The starting design was a helical minibinder of 79 residues, set against the beta strands of an alanine, arginine and proline rich protein from Mycobacteriaceae.

Target sequence: MAFADAALRRVLEVIDRRRPVTQLRPLITPALTDTVLGLSRVPQSAAARLRRVRLRMVDGDDGPAAEVFGTYTRGPRVRAIAARITQEGERWRIVALEIG

Starting design: MREVLERARREVKDPGIVRFLSDIYEEAEELAGEHLDDAENFLAFLYISAKVMRAEEVEKYVRLFLEAVREMKREARHQ

Co-folded model of the target and the binder:
């Protein structure tokens, strides 16, 4: 739980240009880093605030994984975020990410 | 949407999946109380995400939640 919450918060903060991408890069794949950087080029109307994060552990191809969803707010509207995270050794990494 | 969750509680044996679906239901119900469009958008996003992530049982019941919200929207427009 702690990794998913922290990682998604960092994703949103990088998109908002409130956190340098270097603090996110070790937590996600390179392709997803490029995706997040692309989203950060779009001006945002308000800061994103992560609202709720839930996960379900699953068996991954290479060990434990989790399916994650959350909600965040940007102004008055609630939006969704979803991810898949996998454990590689003692470290977790986001390997799929969808931001609504 | 409550009927979909009650069906899942009867049909799904994995309590972790049932809890996950219950969490999704609670969020969707809160959004529907404010704007049915927001609930629909949330569930449509989760349906696509579950499909991409191959979460088959989650996908099945999220699709049913989404269909229920779409029916609620059609009924609201016909009044």
């Amino acid at each position: 739980m702690a990794f998913a919450d922290a990682a998604l918060r960092r994703v949103l903060e990088v998109i908002d240009r409130r956190r340098p991408v270097t603090q996110l890069r070790p937590l996600i794949t390179p392709a997803l880093t490029d995706t997040v950087l692309g989203l950060s080029r779009v001006p945002q109307s308000a800061a994103a605030r992560l609202r709720r994060v839930r996960l379900r552990m699953v068996d991954g191809d290479d060990g434990p994984a989790a399916e994650v969803f959350g909600t965040y707010t940007r102004g008055p509207r609630v939006r969704a975020i979803a991810a898949r995270i996998t454990q590689e050794g003692e470290r977790w990494r986001i390997v799929a990410l969808e931001i609504g | 949407m409550r009927e979909v969750l009650e069906r899942a509680r009867r049909e799904v044996k994995d309590p972790g999946i049932v809890r996950f679906l219950s969490d999704i239901y609670e969020e969707a119900e809160e959004l529907a109380g404010e704007h049915l469009d927001d609930a629909e958008n949330f569930l449509a996003f989760l349906y696509i995400s579950a499909k991409v992530m191959r979460a088959e049982e989650v996908e099945k019941y999220v699709r049913l939640f989404l269909e229920a919200v779409r029916e609620m929207k059609r009924e609201a427009r016909h009044q």

Every structure and every effect on binding described here was computed, not measured.

The binder's second and third helices formed the interface. At its centre, binder Phe20, Ile24, Phe42 and Leu46 gathered around target Phe69, while binder Phe45 and Met53 covered the neighbouring strands. Acidic side chains lined the edge: binder Asp23 formed a salt bridge with target Arg54, binder Glu27 and Glu30 with target Arg51 and Arg52, and binder Asp38 with target Arg77. Each step was made on the best design so far, called the template, and compared with it.

## Step 1: position 54

Changing binder arginine 54 to phenylalanine gave a large predicted gain. The arginine, in the loop after the third helix, had made no lasting contact, whereas the ring packed against target Glu67 and Val68. It probably helped by extending the buried surface, and perhaps by removing a positive charge near an arginine-rich face. Among other shifts, binder Glu34 gained a salt bridge to target Arg51, and binder Asp23 lost its bridge to target Arg54. This design became the template.

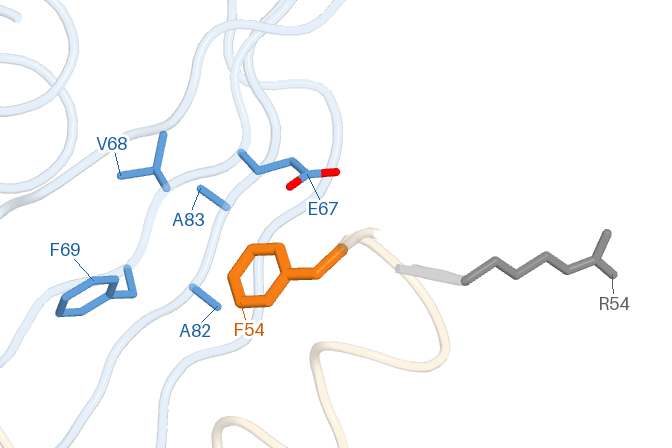
Binder arginine 54 (gray, overlaid on the new pose) to phenylalanine (orange), with target Glu67, Val68, Phe69, Ala82 and Ala83 in blue. Each close-up shows one of several predicted models, with close polar atoms joined by dashes; a bond that most other predictions lack is treated as absent in the text.

## Step 2: positions 20 and 23

With phenylalanine 20 changed to threonine and aspartate 23 to glutamate, the design was predicted to bind far worse. In the second helix, binder Phe20 had spanned target Leu55, Arg56, Glu67 and Phe69, but threonine offered only a hydrogen bond to Arg56. Binder Glu23 stayed against target Arg54 and no longer reached Phe69. Lost aromatic packing seemed the likelier cause, though the substitutions were not separated. Neither was kept.

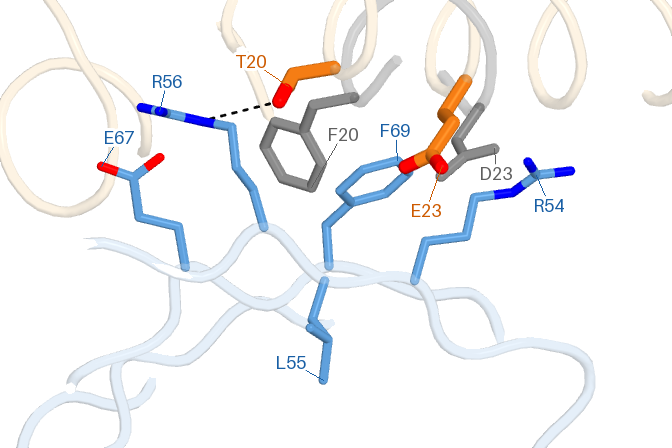
Phenylalanine 20 to threonine and aspartate 23 to glutamate, beside target Arg54, Leu55, Arg56, Glu67 and Phe69.

## Step 3: positions 34 and 45

Glutamate 34 to methionine and phenylalanine 45 to leucine were together predicted to be helpful. Position 34, in the second helix, traded its salt bridge with target Arg51 for a glancing contact with Val78. In the third helix, leucine retained the ring's contacts with target Ala80, Ile81, Glu98, Ile99 and Gly100, losing only Ala82. Binder Phe42 now reached target Ala80, and binder Met53 gained a backbone hydrogen bond to target Arg84. The smaller side chain may have let the helix settle closer, but neither substitution could be credited alone. Both entered the template.

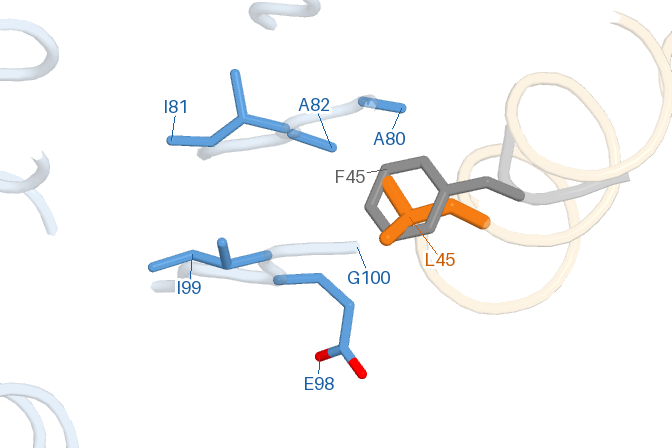
Phenylalanine 45 to leucine, among target Ala80 to Ala82 and Glu98 to Gly100.

## Step 4: positions 16 and 62

Glycine 16 to aspartate, paired with valine 62 to isoleucine, was predicted to be harmless. The aspartate, in the second helix, rested against target Arg56, which glycine had only grazed, but formed no salt bridge. Position 62, in the fourth helix, stayed off the target with either residue. The added contact brought no evident benefit, and the template was unchanged.

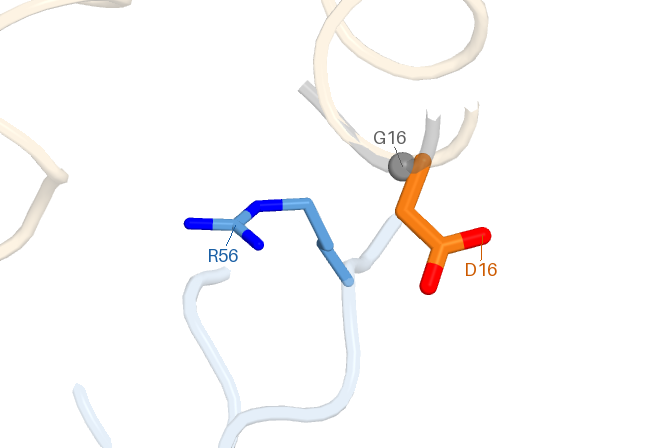
Glycine 16 to aspartate, next to target Arg56.

## Step 5: position 9

Arginine 9 to lysine left predicted binding about the same. Neither side chain engaged the target from this site in the first helix, and the exchange preserved the positive charge. It was not carried forward.

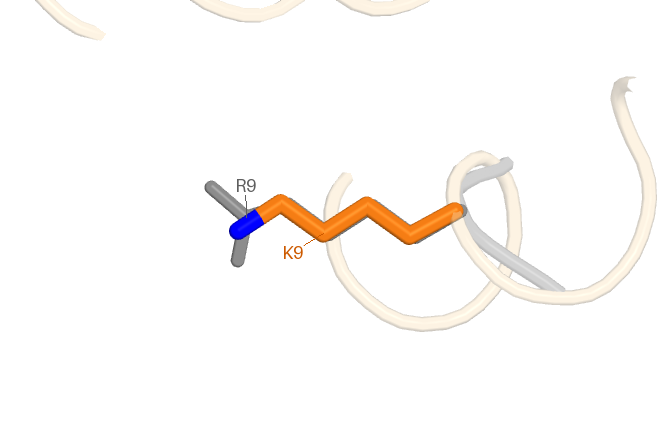
Arginine 9 to lysine, with no target residue near enough to show.

## Step 6: positions 35 and 55

Two loop substitutions, histidine 35 to aspartate and alanine 55 to lysine, were expected to hurt. The histidine had leaned on target Arg77, and aspartate failed to hold that contact despite its complementary charge. Binder Asp38 also stopped packing against the same arginine. Position 55 kept its backbone hydrogen bond to target Glu67. Looser packing around target Arg77 was a plausible cause, although a cost from the lysine could not be excluded. The pair was dropped.

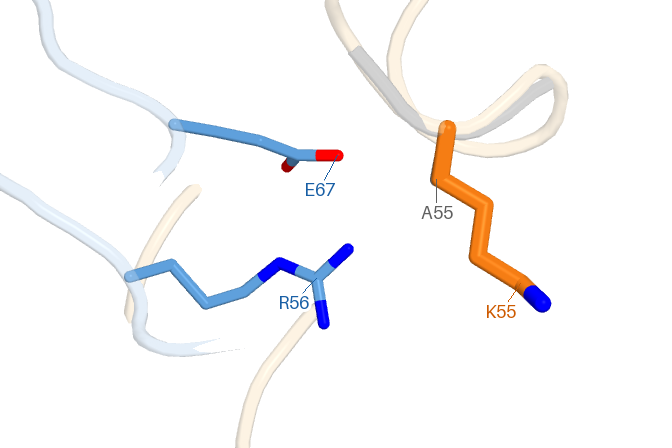
Alanine 55 to lysine, near target Arg56 and Glu67.

## Step 7: position 53

Methionine 53 to glutamine produced a predicted loss. From the end of the third helix, methionine had lain across target Ala82, Ala83, Arg84, Ala96 and Leu97. Glutamine added hydrogen bonds to the backbone of target Ala83 and Arg84 but gave up Ala82 and Leu97. The new bonds apparently did not repay the lost packing and the cost of taking an amide out of water. Methionine stayed.

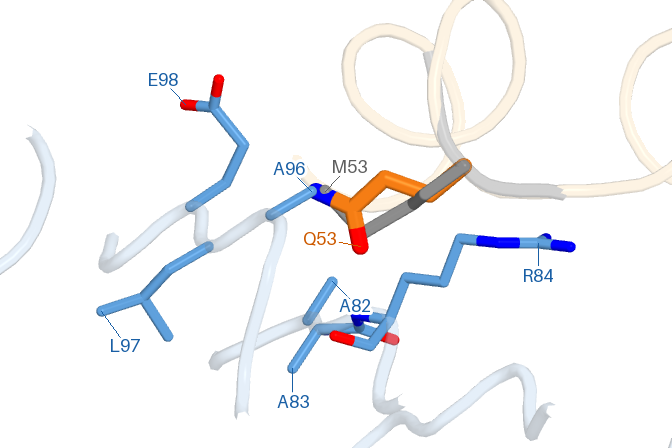
Methionine 53 to glutamine, against target Ala82 to Arg84 and Ala96 to Glu98.

## Step 8: position 27

Shortening glutamate 27 to aspartate was predicted to be neutral. This second-helix glutamate had bridged to target Arg51 and Arg52, touched Phe69 and hydrogen bonded to Thr71. Aspartate paired instead with target Arg52 and Arg54, while binder Asp23 and Glu26 also picked up bridges to that Arg54. The rearranged charge network seemed to compensate for the shorter reach. The template kept glutamate.

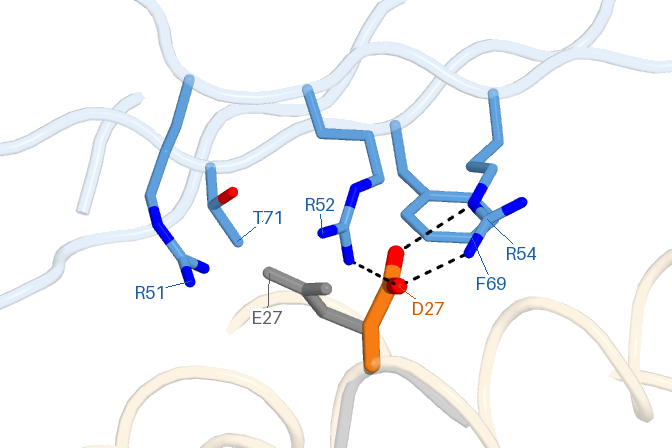
Glutamate 27 to aspartate, with target Arg51, Arg52, Arg54, Phe69 and Thr71.

## Step 9: positions 14 and 46

Aspartate 14 to asparagine, together with leucine 46 to arginine, brought a large predicted loss. The loop residue at 14 gave up only a faint contact with target Arg56. In the third helix, binder Arg46 still met target Phe69, as leucine had, and added a hydrogen bond to the backbone of target Val68. However, binder Met53 lost its packing with target Ala82 and Ala96 and its backbone bond to Arg84. A charge in the nonpolar centre was the more probable problem, though it was not tested alone. Both substitutions were discarded.

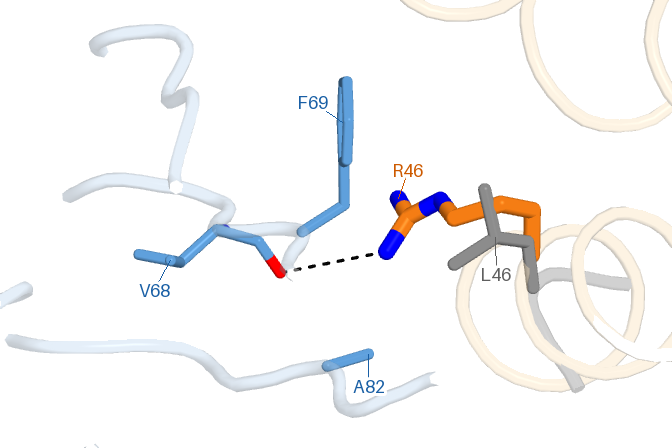
Leucine 46 to arginine, facing target Val68, Phe69 and Ala82.

## Step 10: positions 24 and 45

The design carrying isoleucine 24 to valine and leucine 45 to lysine was predicted to bind much worse. Valine, in the second helix, preserved the contact with target Phe69. Lysine formed a salt bridge with target Glu98 but let go of Ile81 and Ile99, and binder Phe42 came away from target Ala80. The ion pair was presumably a poor exchange for nonpolar coverage, and the smaller valine may have added to the cost. The template stood.

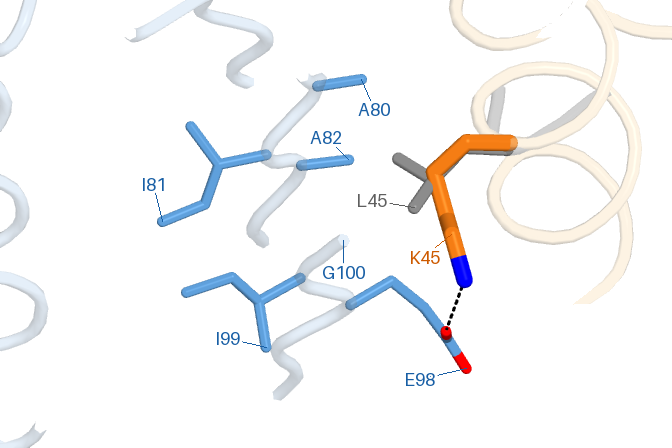
Leucine 45 to lysine, among target Ala80 to Ala82 and Glu98 to Gly100.

## Step 11: positions 20 and 24

Phenylalanine 20 to tryptophan with isoleucine 24 to threonine was predicted to be very harmful. The larger ring kept all of phenylalanine's partners and added target Arg54 and Val68. Threonine, however, scarcely reached target Phe69, which isoleucine had covered. Binder Glu27 also lost that ring, and binder Ile17 lost target Arg56. Either a small polar residue at the centre or crowding by tryptophan could have been responsible, so wider contact at one position was no assurance of a better fit. Neither was retained.

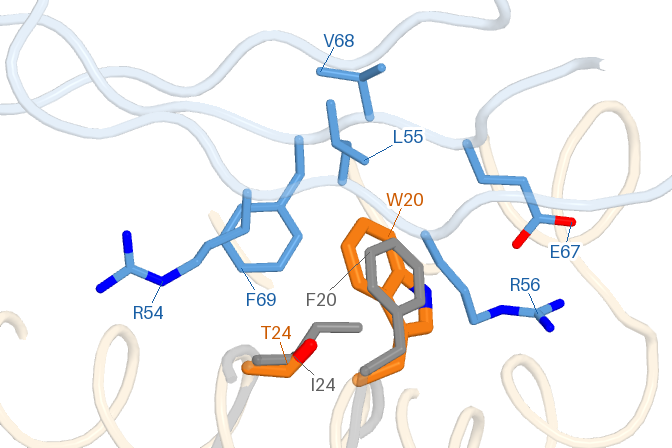
Phenylalanine 20 to tryptophan and isoleucine 24 to threonine, over target Arg54 to Arg56 and Glu67 to Phe69.

## Step 12: position 33

Glycine 33 to alanine made no appreciable difference to predicted binding. Alanine generally suits a helix better than glycine, but neither residue had a stable contact with the target from this site late in the second helix. Glycine remained in the template.

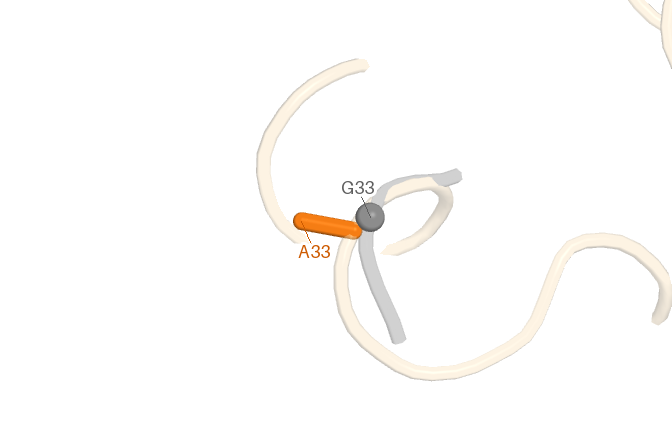
Glycine 33 to alanine, with no target residue within drawing range.

## Step 13: positions 45 and 54

Returning leucine 45 to phenylalanine and phenylalanine 54 to arginine caused a large predicted loss. The ring at 45 covered most of leucine's patch, apart from target Ile81. The restored arginine again found no partner, giving up the packing against target Glu67 and Val68. Binder Met53 also lost target Leu97 and its backbone bond to Arg84. Read alongside step 1, this suggested that losing binder Phe54 accounted for much of the effect. The reversions were not kept.

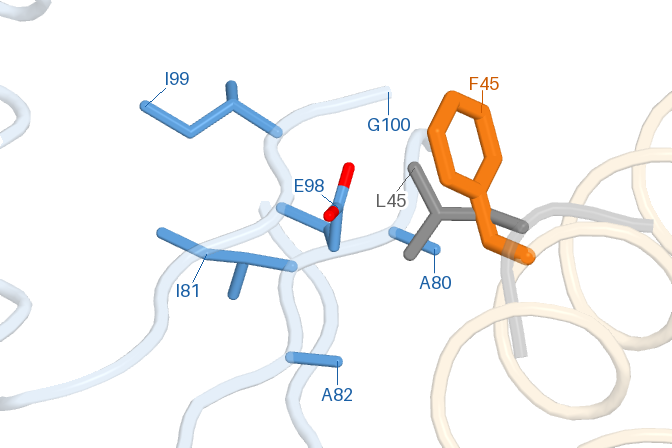
Leucine 45 to phenylalanine, beside target Ala80 to Ala82 and Glu98 to Gly100.

## Step 14: positions 27 and 46

Combining glutamate 27 to aspartate with leucine 46 to tyrosine was expected to hurt badly. Aspartate rearranged the salt bridges as in step 8, where it had been neutral, which pointed to the tyrosine. That side chain reached beyond target Phe69 to Ala80 and Ala82 and hydrogen bonded to the backbone of Gly70 and Ile81. Meanwhile binder Ile17, Phe20 and Phe42 lost contact with target Arg56, Leu55 and Phe69, respectively. The bulky ring may have wedged the surfaces apart. The template was left as it was.

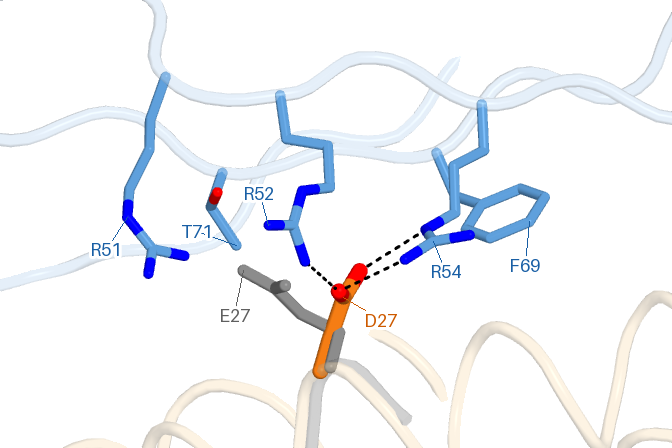
Glutamate 27 to aspartate, near target Arg51, Arg52, Arg54, Phe69 and Thr71.

## Step 15: positions 20 and 30

Phenylalanine 20 to histidine and glutamate 30 to methionine gave a design predicted to bind far worse. The smaller, more polar ring held target Leu55, Arg56 and Phe69 but not Glu67. Further along the second helix, methionine merely brushed target Arg51 and Arg52, where glutamate had formed salt bridges. Both packing and charge pairing were reduced, and their shares of the loss could not be told apart. Neither substitution went forward.

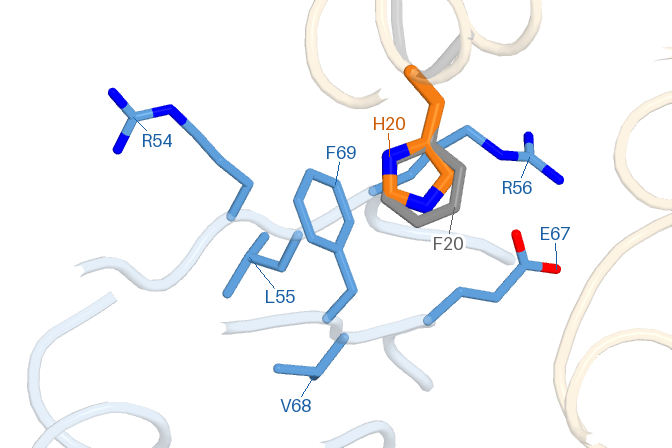
Phenylalanine 20 to histidine, over target Arg54 to Arg56 and Glu67 to Phe69.

## Step 16: position 27

Glutamate 27 to lysine was predicted to be strongly harmful. The complex could not be modelled reliably, so the lysine's contacts were unknown. Glutamate had paired with target Arg51 and Arg52, making repulsion a reasonable inference, and one consistent with the tolerance for aspartate. The template retained glutamate.

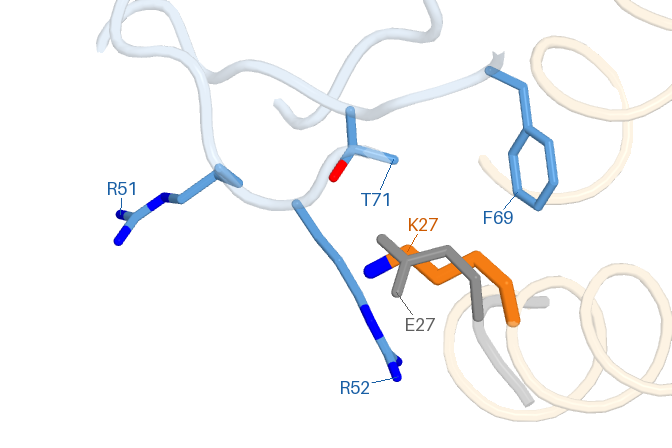
Glutamate 27 to lysine, with target Arg51, Arg52, Phe69 and Thr71.

## Step 17: position 53

With methionine 53 changed to lysine, the design was predicted to bind about as well as the template. Lysine kept the packing against target Ala82 and Ala83 and the backbone bond to Arg84, and reached Glu98 in place of Ala96 and Leu97. Binder Ile48 gained target Glu98, while binder Phe54 slipped off target Val68. Lysine's long hydrocarbon stem may have imitated methionine better than glutamine did. The substitution was not adopted.

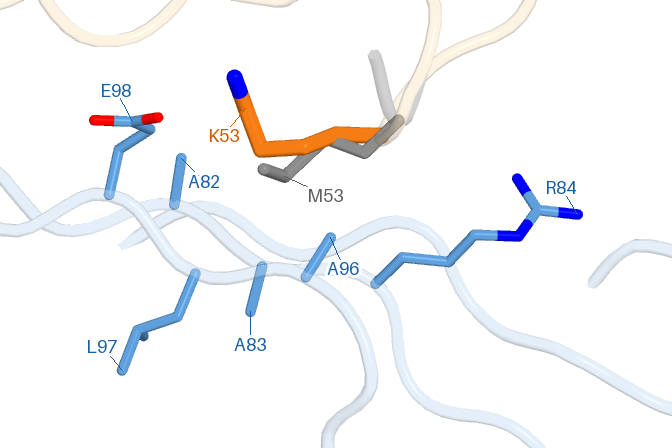
Methionine 53 to lysine, against target Ala82 to Arg84 and Ala96 to Glu98.

## The final design and what the target wants

The best design was the template from step 3, which carried glutamate 34 to methionine, phenylalanine 45 to leucine and arginine 54 to phenylalanine. It was predicted to bind far better than the starting design, and its interface was modelled with confidence.

Final design: MREVLERARREVKDPGIVRFLSDIYEEAEELAGMHLDDAENFLALLYISAKVMFAEEVEKYVRLFLEAVREMKREARHQ

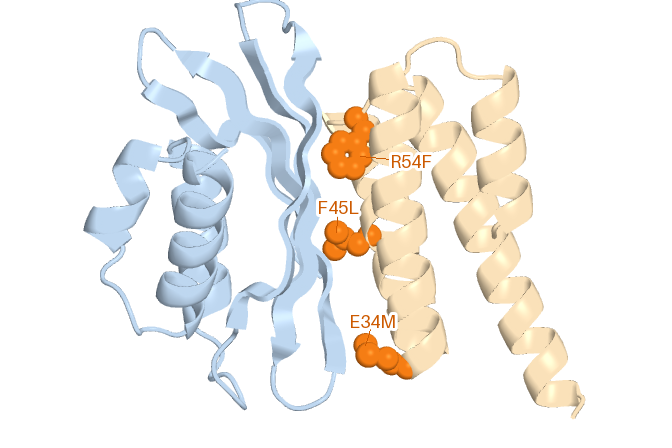
The final complex, with the target in pale blue, the binder in pale orange and the side chains that differ from the start as orange spheres.

The predictions favored a closely fitted nonpolar centre around target Phe69, built from binder Phe20, Ile24, Phe42 and Leu46. Beside it, they favored leucine at binder position 45, introduced together with Met34, and a long side chain at 53 that reached target Ala82, whether methionine or lysine. The clearest single predicted gain came from phenylalanine at binder position 54, against target Glu67 and Val68. Along the arginine-rich edge, the predictions favored an acid of either length at binder position 27, probably another at 30, and keeping binder His35 and Asp38 against target Arg77.

The substitutions to avoid most clearly were lysine at binder position 27, glutamine at 53 and arginine at 54. Paired substitutions also argued against positive charges at 45 or 46, smaller polar residues at 20 or 24, and bulkier rings at 46 and possibly 20. New hydrogen bonds or salt bridges seldom made up for lost packing in these models, and conservative substitutions away from the interface left predicted binding where it was.